The target was a nuclear transport factor 2 family protein from Streptomyces acidiscabies.

Target sequence: MPDEAACKRMVVDYAERINAGDIEGVLDLFTDDVVFADPVGRPPMVGKGDLRRHLELAVECGTHEVPGPPVSSMDERFVAVYSTITVQRPKPMTFRVIGIVELDENGLGVKVDAYWGVTDVTIEEFATVTGPEGVRA

Starting binder sequence: MLSKEEEKKIIKKIKKYLKKEFGNNSEFDEILDKLKGRYAFFLMLEVIIVIKNLDGEERIKKVEKVLKRYVYYEKR

This is the structural model for those sequences.
Amino acid sequence: MPDEAACKRMVVDYAERINAGDIEGVLDLFTDDVVFADPVGRPPMVGKGDLRRHLELAVECGTHEVPGPPVSSMDERFVAVYSTITVQRPKPMTFRVIGIVELDENGLGVKVDAYWGVTDVTIEEFATVTGPEGVRA
Amino acid sequence: MLSKEEEKKIIKKIKKYLKKEFGNNSEFDEILDKLKGRYAFFLMLEVIIVIKNLDGEERIKKVEKVLKRYVYYEKR
């Protein structure tokens, strides 16, 4: 059964393994029937087959994920993390993402909900260095 | 996106969105018809960002440039 530290470690491991291009290592963090919504509001990926294809594209695109401090739930079944995610292909983009992971009793991810919308994506030529139009994008 | 069907649906959504914003534009349709859709989700994001951050004639010119760039990106 996972404790809070193990729950928090899972999302840190996820980021480290993606950043290393370790697709099999990322898949090992999840159940076979994982449901992964990225972003929430679009059809989720279901199962490791769909997730593998997503991860292959993410690695090809040069994805780099920097997690902030994870926050766990009192029942030790959920972990939430605010991450800054960059891709380099097709062009540089930055995503501000809140991920919520539901874990089973073995500490494997059964569900991921990644929250971000269009205004949470930054493309360098539209990035605001300063000023009032700096909606938390 | 991962599914070829999903990629095609996103291209169709981009076409509908651009028609709603700018009316019929045969050049946009011609360029969009060249796309296989590998980066369709990223294209949709960038088109929306362009439309939200620019005004007037600059929007149309920038959208056209973005569409052409994505045809190029798919060749790599």

Every structure and every effect on binding described here came from computation, and none was measured in an experiment.

## Position 52

We began with isoleucine in place of the binder's Lys52, which was predicted to outperform the starting design. The lysine, on helix 3, had no steady partner, while the isoleucine just grazed the target's Thr119. So light a touch hardly explained the gain, but this variant became the working design.

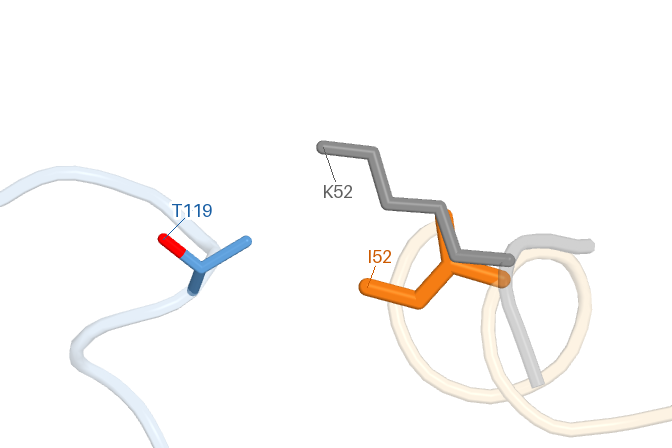
Isoleucine in place of Lys52 near the target's Thr119, with the old side chain gray, the new one orange and target residues blue. Only one of the repeated predictions is pictured each time, with dashes for its possible hydrogen bonds; some don't hold up in repeat predictions, and the text doesn't count them.

## Positions 49 and 69

Relative to the working design, valine in place of Ile49 with lysine in place of Arg69 seemed, in the model, to disfavor complex formation. Ile49 had rested against the target's Val121, Ile123 and Phe126, and the shorter valine no longer reached Val121. Position 69 stayed positive beside the target's Lys91. Lost nonpolar contact was the likelier cause, though the edits came together.

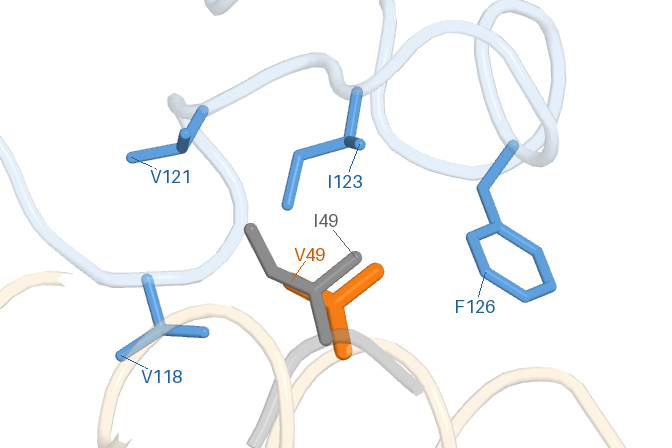
Valine in place of Ile49, with the target's Val118, Val121, Ile123 and Phe126.

## Positions 2 and 46

The binder bearing proline in place of Leu2 and lysine in place of Glu46 was predicted to fall far below the working design. It could not be placed reliably on the target. Leu2 had no steady contact, but Glu46 had lain against the target's Lys91 and Ile123. A positive charge there may have repelled Lys91, although the proline could also have contributed.

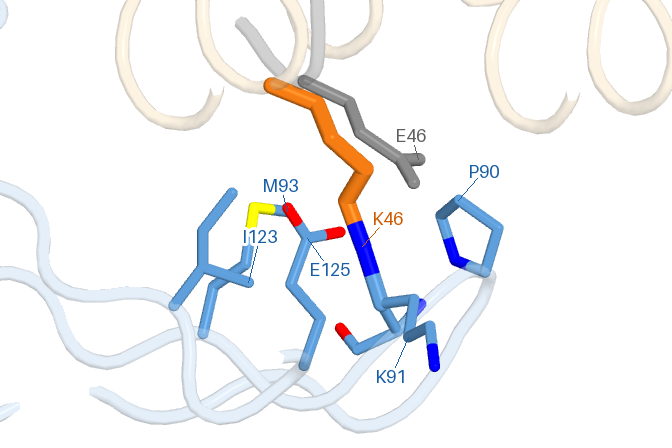
Lysine in place of Glu46, with the target's Pro90, Lys91, Met93, Ile123 and Glu125.

## Position 66

Next came isoleucine in place of Val66, and its computed standing was far below the working design. Neither side chain, on helix 4, held a steady target contact. Elsewhere, the binder's Phe42 gained the target's Leu57, and its Met1 lost a backbone hydrogen bond to the target's Arg53. These shifts did not readily explain so large a drop.

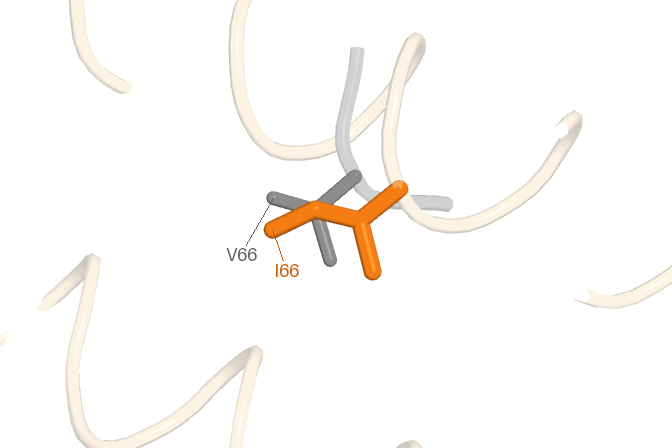
Isoleucine in place of Val66, with no target residue close enough to be drawn.

## Positions 6 and 53

Arginine in place of Glu6 with tyrosine in place of Asn53 seemed to leave predicted complex formation about unchanged. Glu6 had no steady partner, and the arginine only brushed the target's Met45. The tyrosine exchanged the asparagine's contact with the target's Phe126 for one with Thr130. Gains and losses may have cancelled, and neither edit was kept.

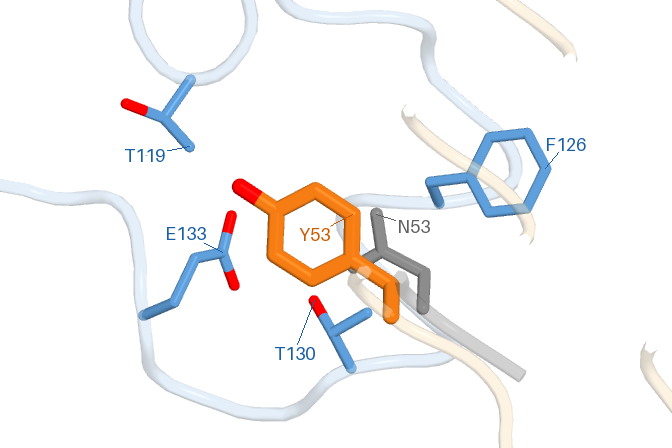
Tyrosine in place of Asn53, with the target's Thr119, Phe126, Thr130 and Glu133.

## Positions 42 and 69

The binder bearing tryptophan in place of Phe42 and lysine in place of Arg69 fared far worse than the working design in the prediction. No trustworthy arrangement of the complex emerged. Phe42, on helix 3, had nestled among the target's Cys61, Pro90 and Met93, where tryptophan may have been too bulky. The lysine had accompanied a milder loss earlier, which cast more suspicion on the tryptophan.

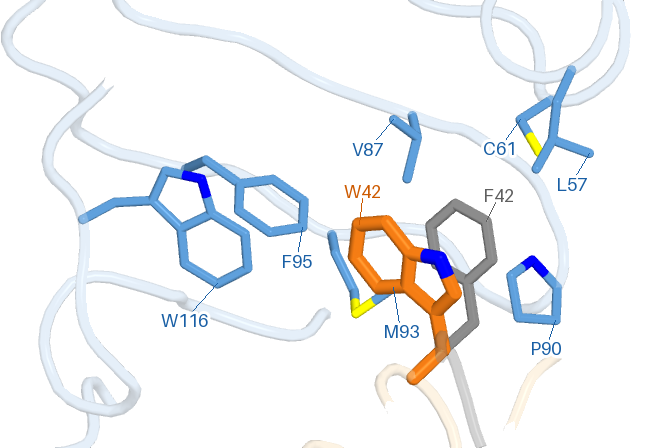
Tryptophan in place of Phe42, with target residues including Cys61, Pro90 and Met93.

## Positions 54 and 73

We then had asparagine in place of Leu54 and alanine in place of Tyr73, a pair predicted to underperform the working design by a wide margin. Leu54 lost its hold on the target's Phe126, and alanine scarcely reached the target's Pro90, which the tyrosine had covered. The binder's Lys62 also lost its salt bridge to the target's Glu125. Either edit could have mattered, since both removed nonpolar surface.

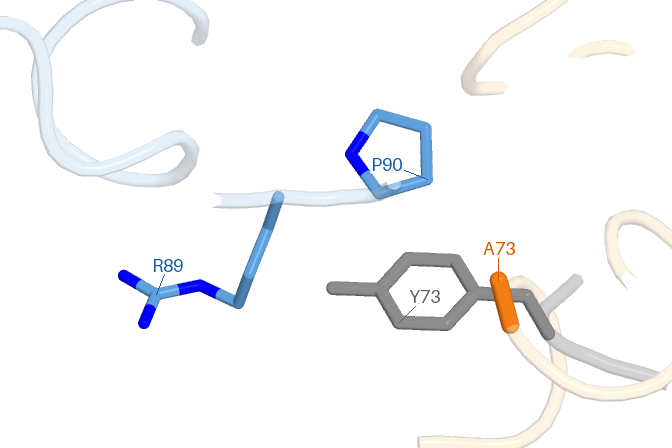
Alanine in place of Tyr73, with the target's Arg89 and Pro90.

## Position 73

Relative to the working design, arginine in place of Tyr73 seemed to strongly disfavor the modelled complex. Like alanine, it made only glancing contact with the target's Pro90, and this time the edit stood alone. Aromatic rings stack well on proline, so I would infer that this helix 4 position needed a flat face more than a long side chain.

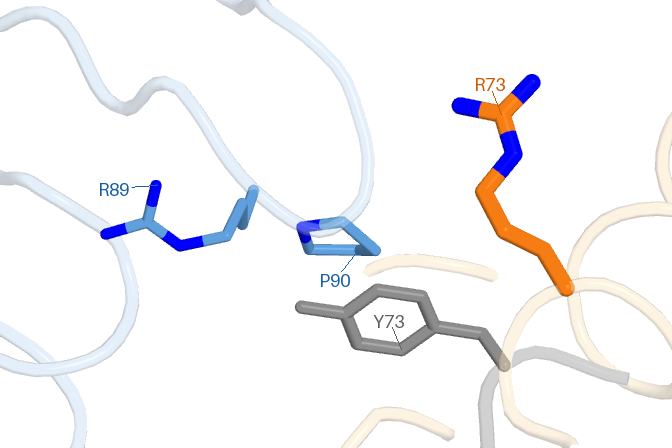
Arginine in place of Tyr73, with the target's Arg89 and Pro90.

## Positions 2 and 13

The binder bearing tyrosine in place of Leu2 and glutamate in place of Lys13 was predicted to outperform the working design. Neither old residue had a steady contact at this stage. Now Glu13, on helix 1, formed a salt bridge with the target's Arg42, and Tyr2 lightly touched that arginine. The binder's Tyr39 and Phe42 also gained the target's Cys61 and Val87, respectively. Charge pairing plausibly helped, but the credit could not be divided, and both edits were carried forward.

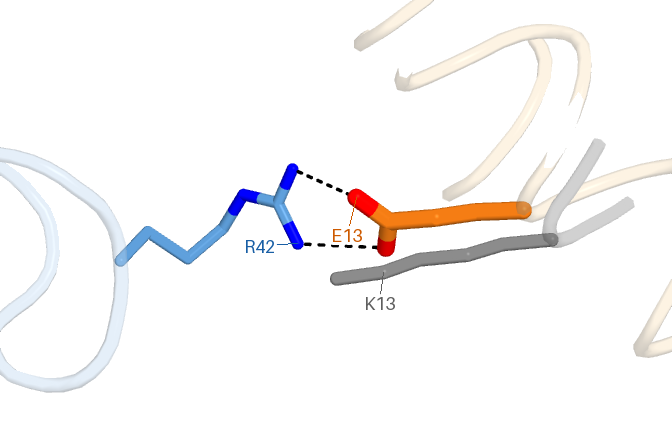
Glutamate in place of Lys13, with the target's Arg42.

## Positions 42 and 52

With leucine in place of Phe42 and arginine in place of Ile52, the computed standing was far below the working design. Leucine kept the target's Pro90 and Met93 but lost Cys61 and Val87. Arginine settled against the target's Val118, where isoleucine had only skimmed Thr119. An underfilled pocket at position 42 was a plausible cause, though this variant alone could not show it.

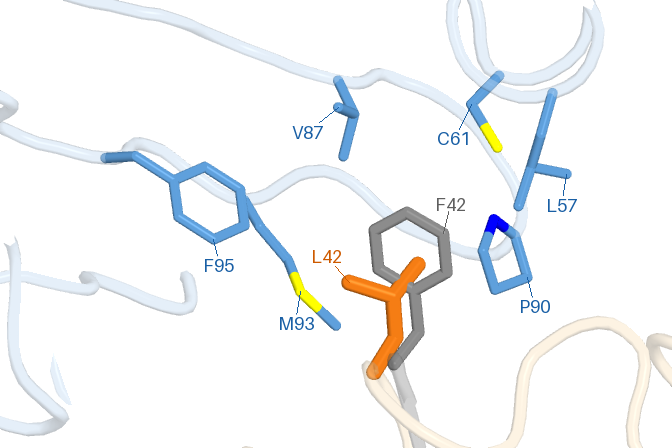
Leucine in place of Phe42, with target residues including Cys61, Val87, Pro90 and Met93.

## Position 45

Relative to the working design, threonine in place of Leu45 was predicted to disfavor complex formation. The leucine, on helix 3, had pressed against the target's Phe95 and Trp116, whereas threonine contacted Val121 instead. The binder's Tyr39 also lost its hydrogen bond to the target's Glu60. Despite new contacts elsewhere, a small polar residue appeared to suit this aromatic surface poorly.

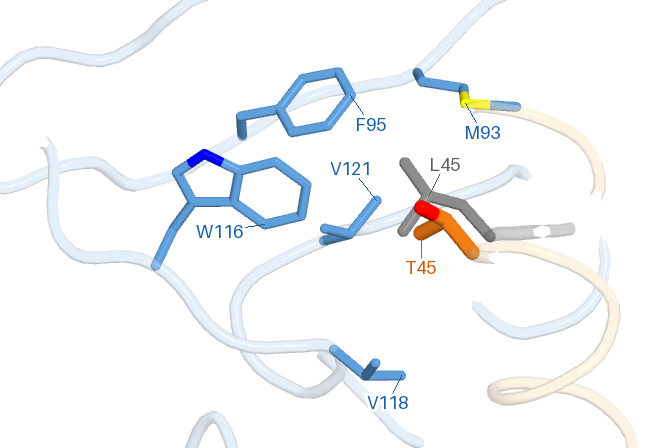
Threonine in place of Leu45, with target residues including Phe95, Trp116 and Val121.

## Positions 45 and 70

The binder bearing threonine in place of Leu45 and phenylalanine in place of Tyr70 was predicted to underperform the working design badly. Threonine again traded the target's Phe95 and Trp116 for Val121, while either ring at position 70 lay against the target's Pro90. The loss exceeded that with threonine alone, suggesting that the tyrosine's hydroxyl mattered, although its contacts did not show why.

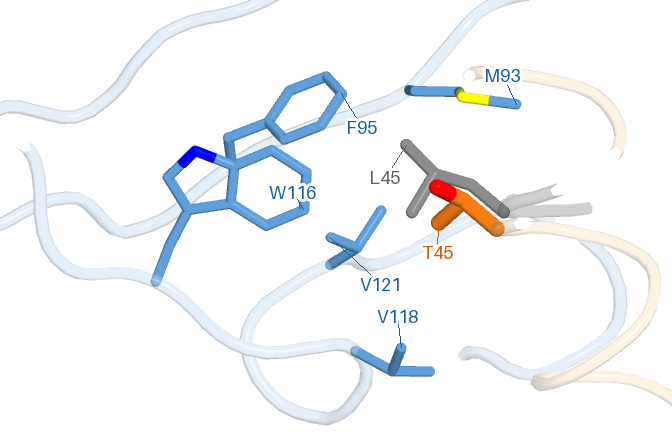
Threonine in place of Leu45, with the target's Met93, Phe95, Trp116, Val118 and Val121.

## Positions 41 and 52

Next were leucine in place of Phe41 and arginine in place of Ile52, together predicted to outperform the working design. Leucine kept the target's Trp116 but gave up Pro39 and Arg42, and arginine only brushed the target's Val118 and Thr119. Meanwhile, the binder's Tyr2 settled onto the target's Arg42 and formed hydrogen bonds involving the backbone with Asp38 and Arg53. Perhaps the smaller leucine made room for it, though neither edit was isolated.

Both edits entered the working design. Since Arg52 was tolerated here, Leu42 looked the likelier cause of their earlier joint loss.

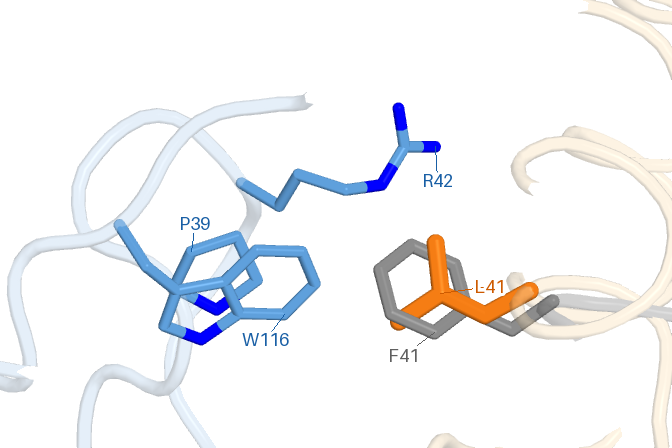
Leucine in place of Phe41, with the target's Pro39, Arg42 and Trp116.

## Positions 39 and 54

Relative to the working design, phenylalanine in place of both Tyr39 and Leu54 seemed to disfavor the predicted complex. Tyr39, in a loop, had contacted the target's Leu57, Glu60, Cys61 and Pro90, with a hydrogen bond to Glu60. Phenylalanine retained only Pro90, while position 54 still met the target's Phe126. That pointed to the missing hydroxyl, without proving it responsible.

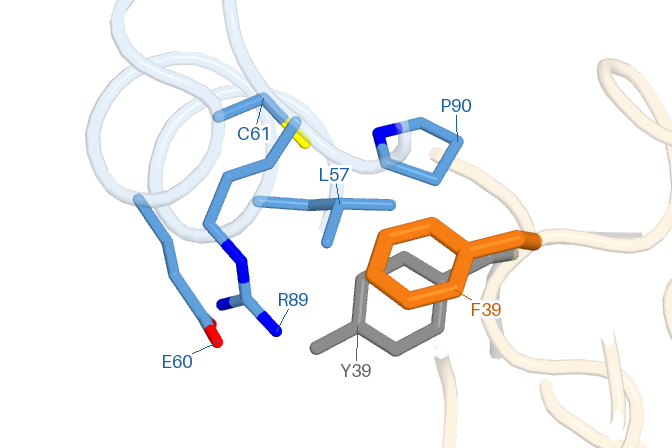
Phenylalanine in place of Tyr39, with the target's Leu57, Glu60, Cys61, Arg89 and Pro90.

## Positions 42 and 69

The binder bearing leucine in place of Phe42 and glutamate in place of Arg69 was computed to fall far short of the working design. Glutamate turned a like-charge encounter with the target's Lys91 into a salt bridge. Leucine, however, kept only the target's Met93, losing Cys61, Val87, Pro90 and Phe95. Any benefit from the charge pair was apparently outweighed by the emptier pocket.

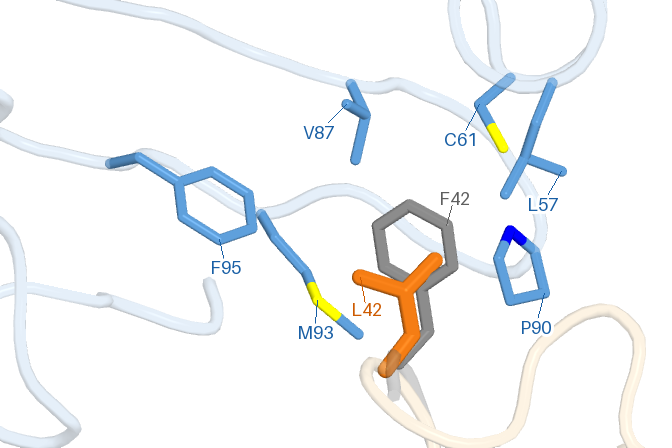
Leucine in place of Phe42, with the target's Leu57, Cys61, Val87, Pro90, Met93 and Phe95.

## Positions 2 and 44

With leucine in place of Tyr2 and phenylalanine in place of Met44, the predicted standing was far below the working design. Leucine lost the tyrosine's contacts with the target's Asp38, Arg42 and Arg53, while position 44 grazed Arg42 either way. The binder's Leu41 also left the target's Trp116. Losing the tyrosine anchor offered one explanation, and crowding by the new ring another.

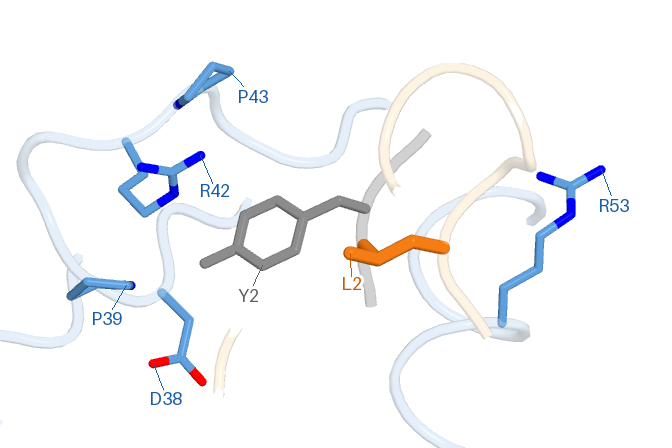
Leucine in place of Tyr2, with target residues including Asp38, Arg42 and Arg53.

## Positions 38 and 42

Relative to the working design, lysine in place of Arg38 with leucine in place of Phe42 was predicted to strongly disfavor complex formation. Lysine kept the target's Leu57 and exchanged an unfavorable approach to Arg53 for a salt bridge with Glu60. Leucine lost the target's Cys61, Val87 and Phe95. Leu42 had now accompanied large losses with different partner edits, which strongly suggested that this pocket needed the ring.

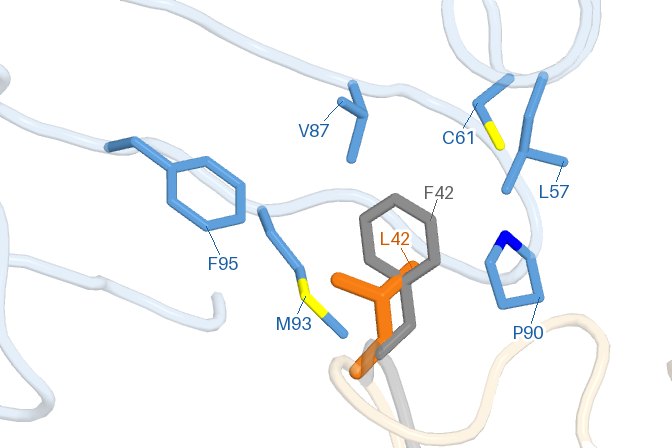
Leucine in place of Phe42, with target residues including Cys61, Val87 and Phe95.

## Position 53

The binder bearing lysine in place of Asn53 was predicted to underperform the working design. The asparagine, on helix 3, had leaned on the target's Phe126, while lysine made only marginal contact with Glu133. Tyrosine had also left Phe126 without a net loss, but it gained Thr130, so lysine may have lacked a comparable replacement. Contacts from the binder's Tyr2, Tyr39 and Phe42 thinned as well.

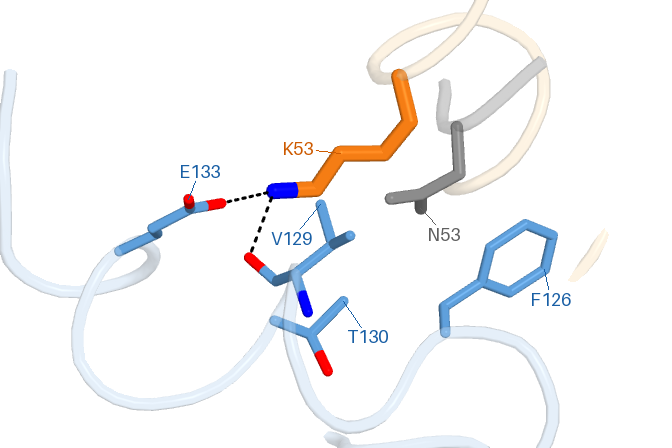
Lysine in place of Asn53, with the target's Phe126, Val129, Thr130 and Glu133.

## The overall design and what the target wants

The best design carried tyrosine in place of Leu2, glutamate in place of Lys13, leucine in place of Phe41 and arginine in place of Lys52. It was predicted to bind far better than the start, with a confidently modelled interface.

Final binder sequence: MYSKEEEKKIIKEIKKYLKKEFGNNSEFDEILDKLKGRYALFLMLEVIIVIRNLDGEERIKKVEKVLKRYVYYEKR

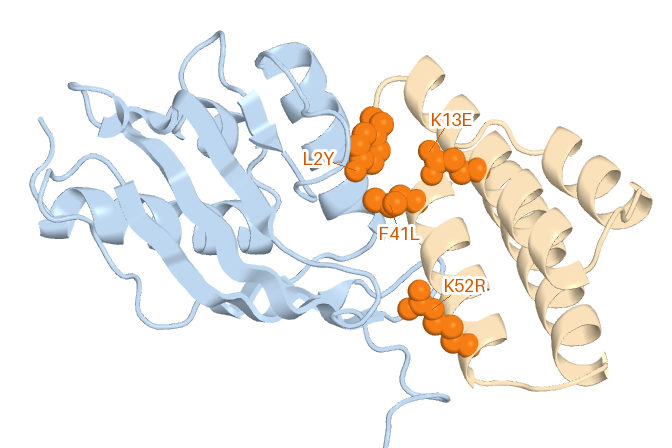
The whole final complex, with the target pale blue, the binder pale orange and side chains that differ from the start as orange spheres.

So what did the predictions favor? At the center was a closely fitted nonpolar face on the binder's helix 3. Phe42 filled the pocket formed by the target's Cys61, Val87, Pro90, Met93 and Phe95. Leu45 covered the target's Phe95 and Trp116, with Leu41 also on Trp116, and Ile49 reached Val121, Ile123 and Phe126. The binder's Val50, Asn53 and Leu54 completed the cover over Phe126.

Around that core, the predictions favored tyrosines at binder positions 39, 70 and 73 against the target's Pro90, with Tyr39 also hydrogen bonding to Glu60. The target's Arg42 was well served by the binder's Tyr2, Glu6 and Glu13, and the binder's Glu7 and Lys62 paired with the target's Arg53 and Glu125.

The predictions argued against resizing Phe42, shrinking Leu45 or removing the ring of Tyr73. Less certainly, because the edits came in pairs, they disfavored shortening Ile49, stripping tyrosine hydroxyls, replacing Tyr2 or Leu54, and putting a positive charge at position 46. Lysine at 53 and isoleucine at 66 were also best avoided. Above all, the modelled complexes favored keeping the nonpolar core filled, since no new salt bridge made up for weakening it.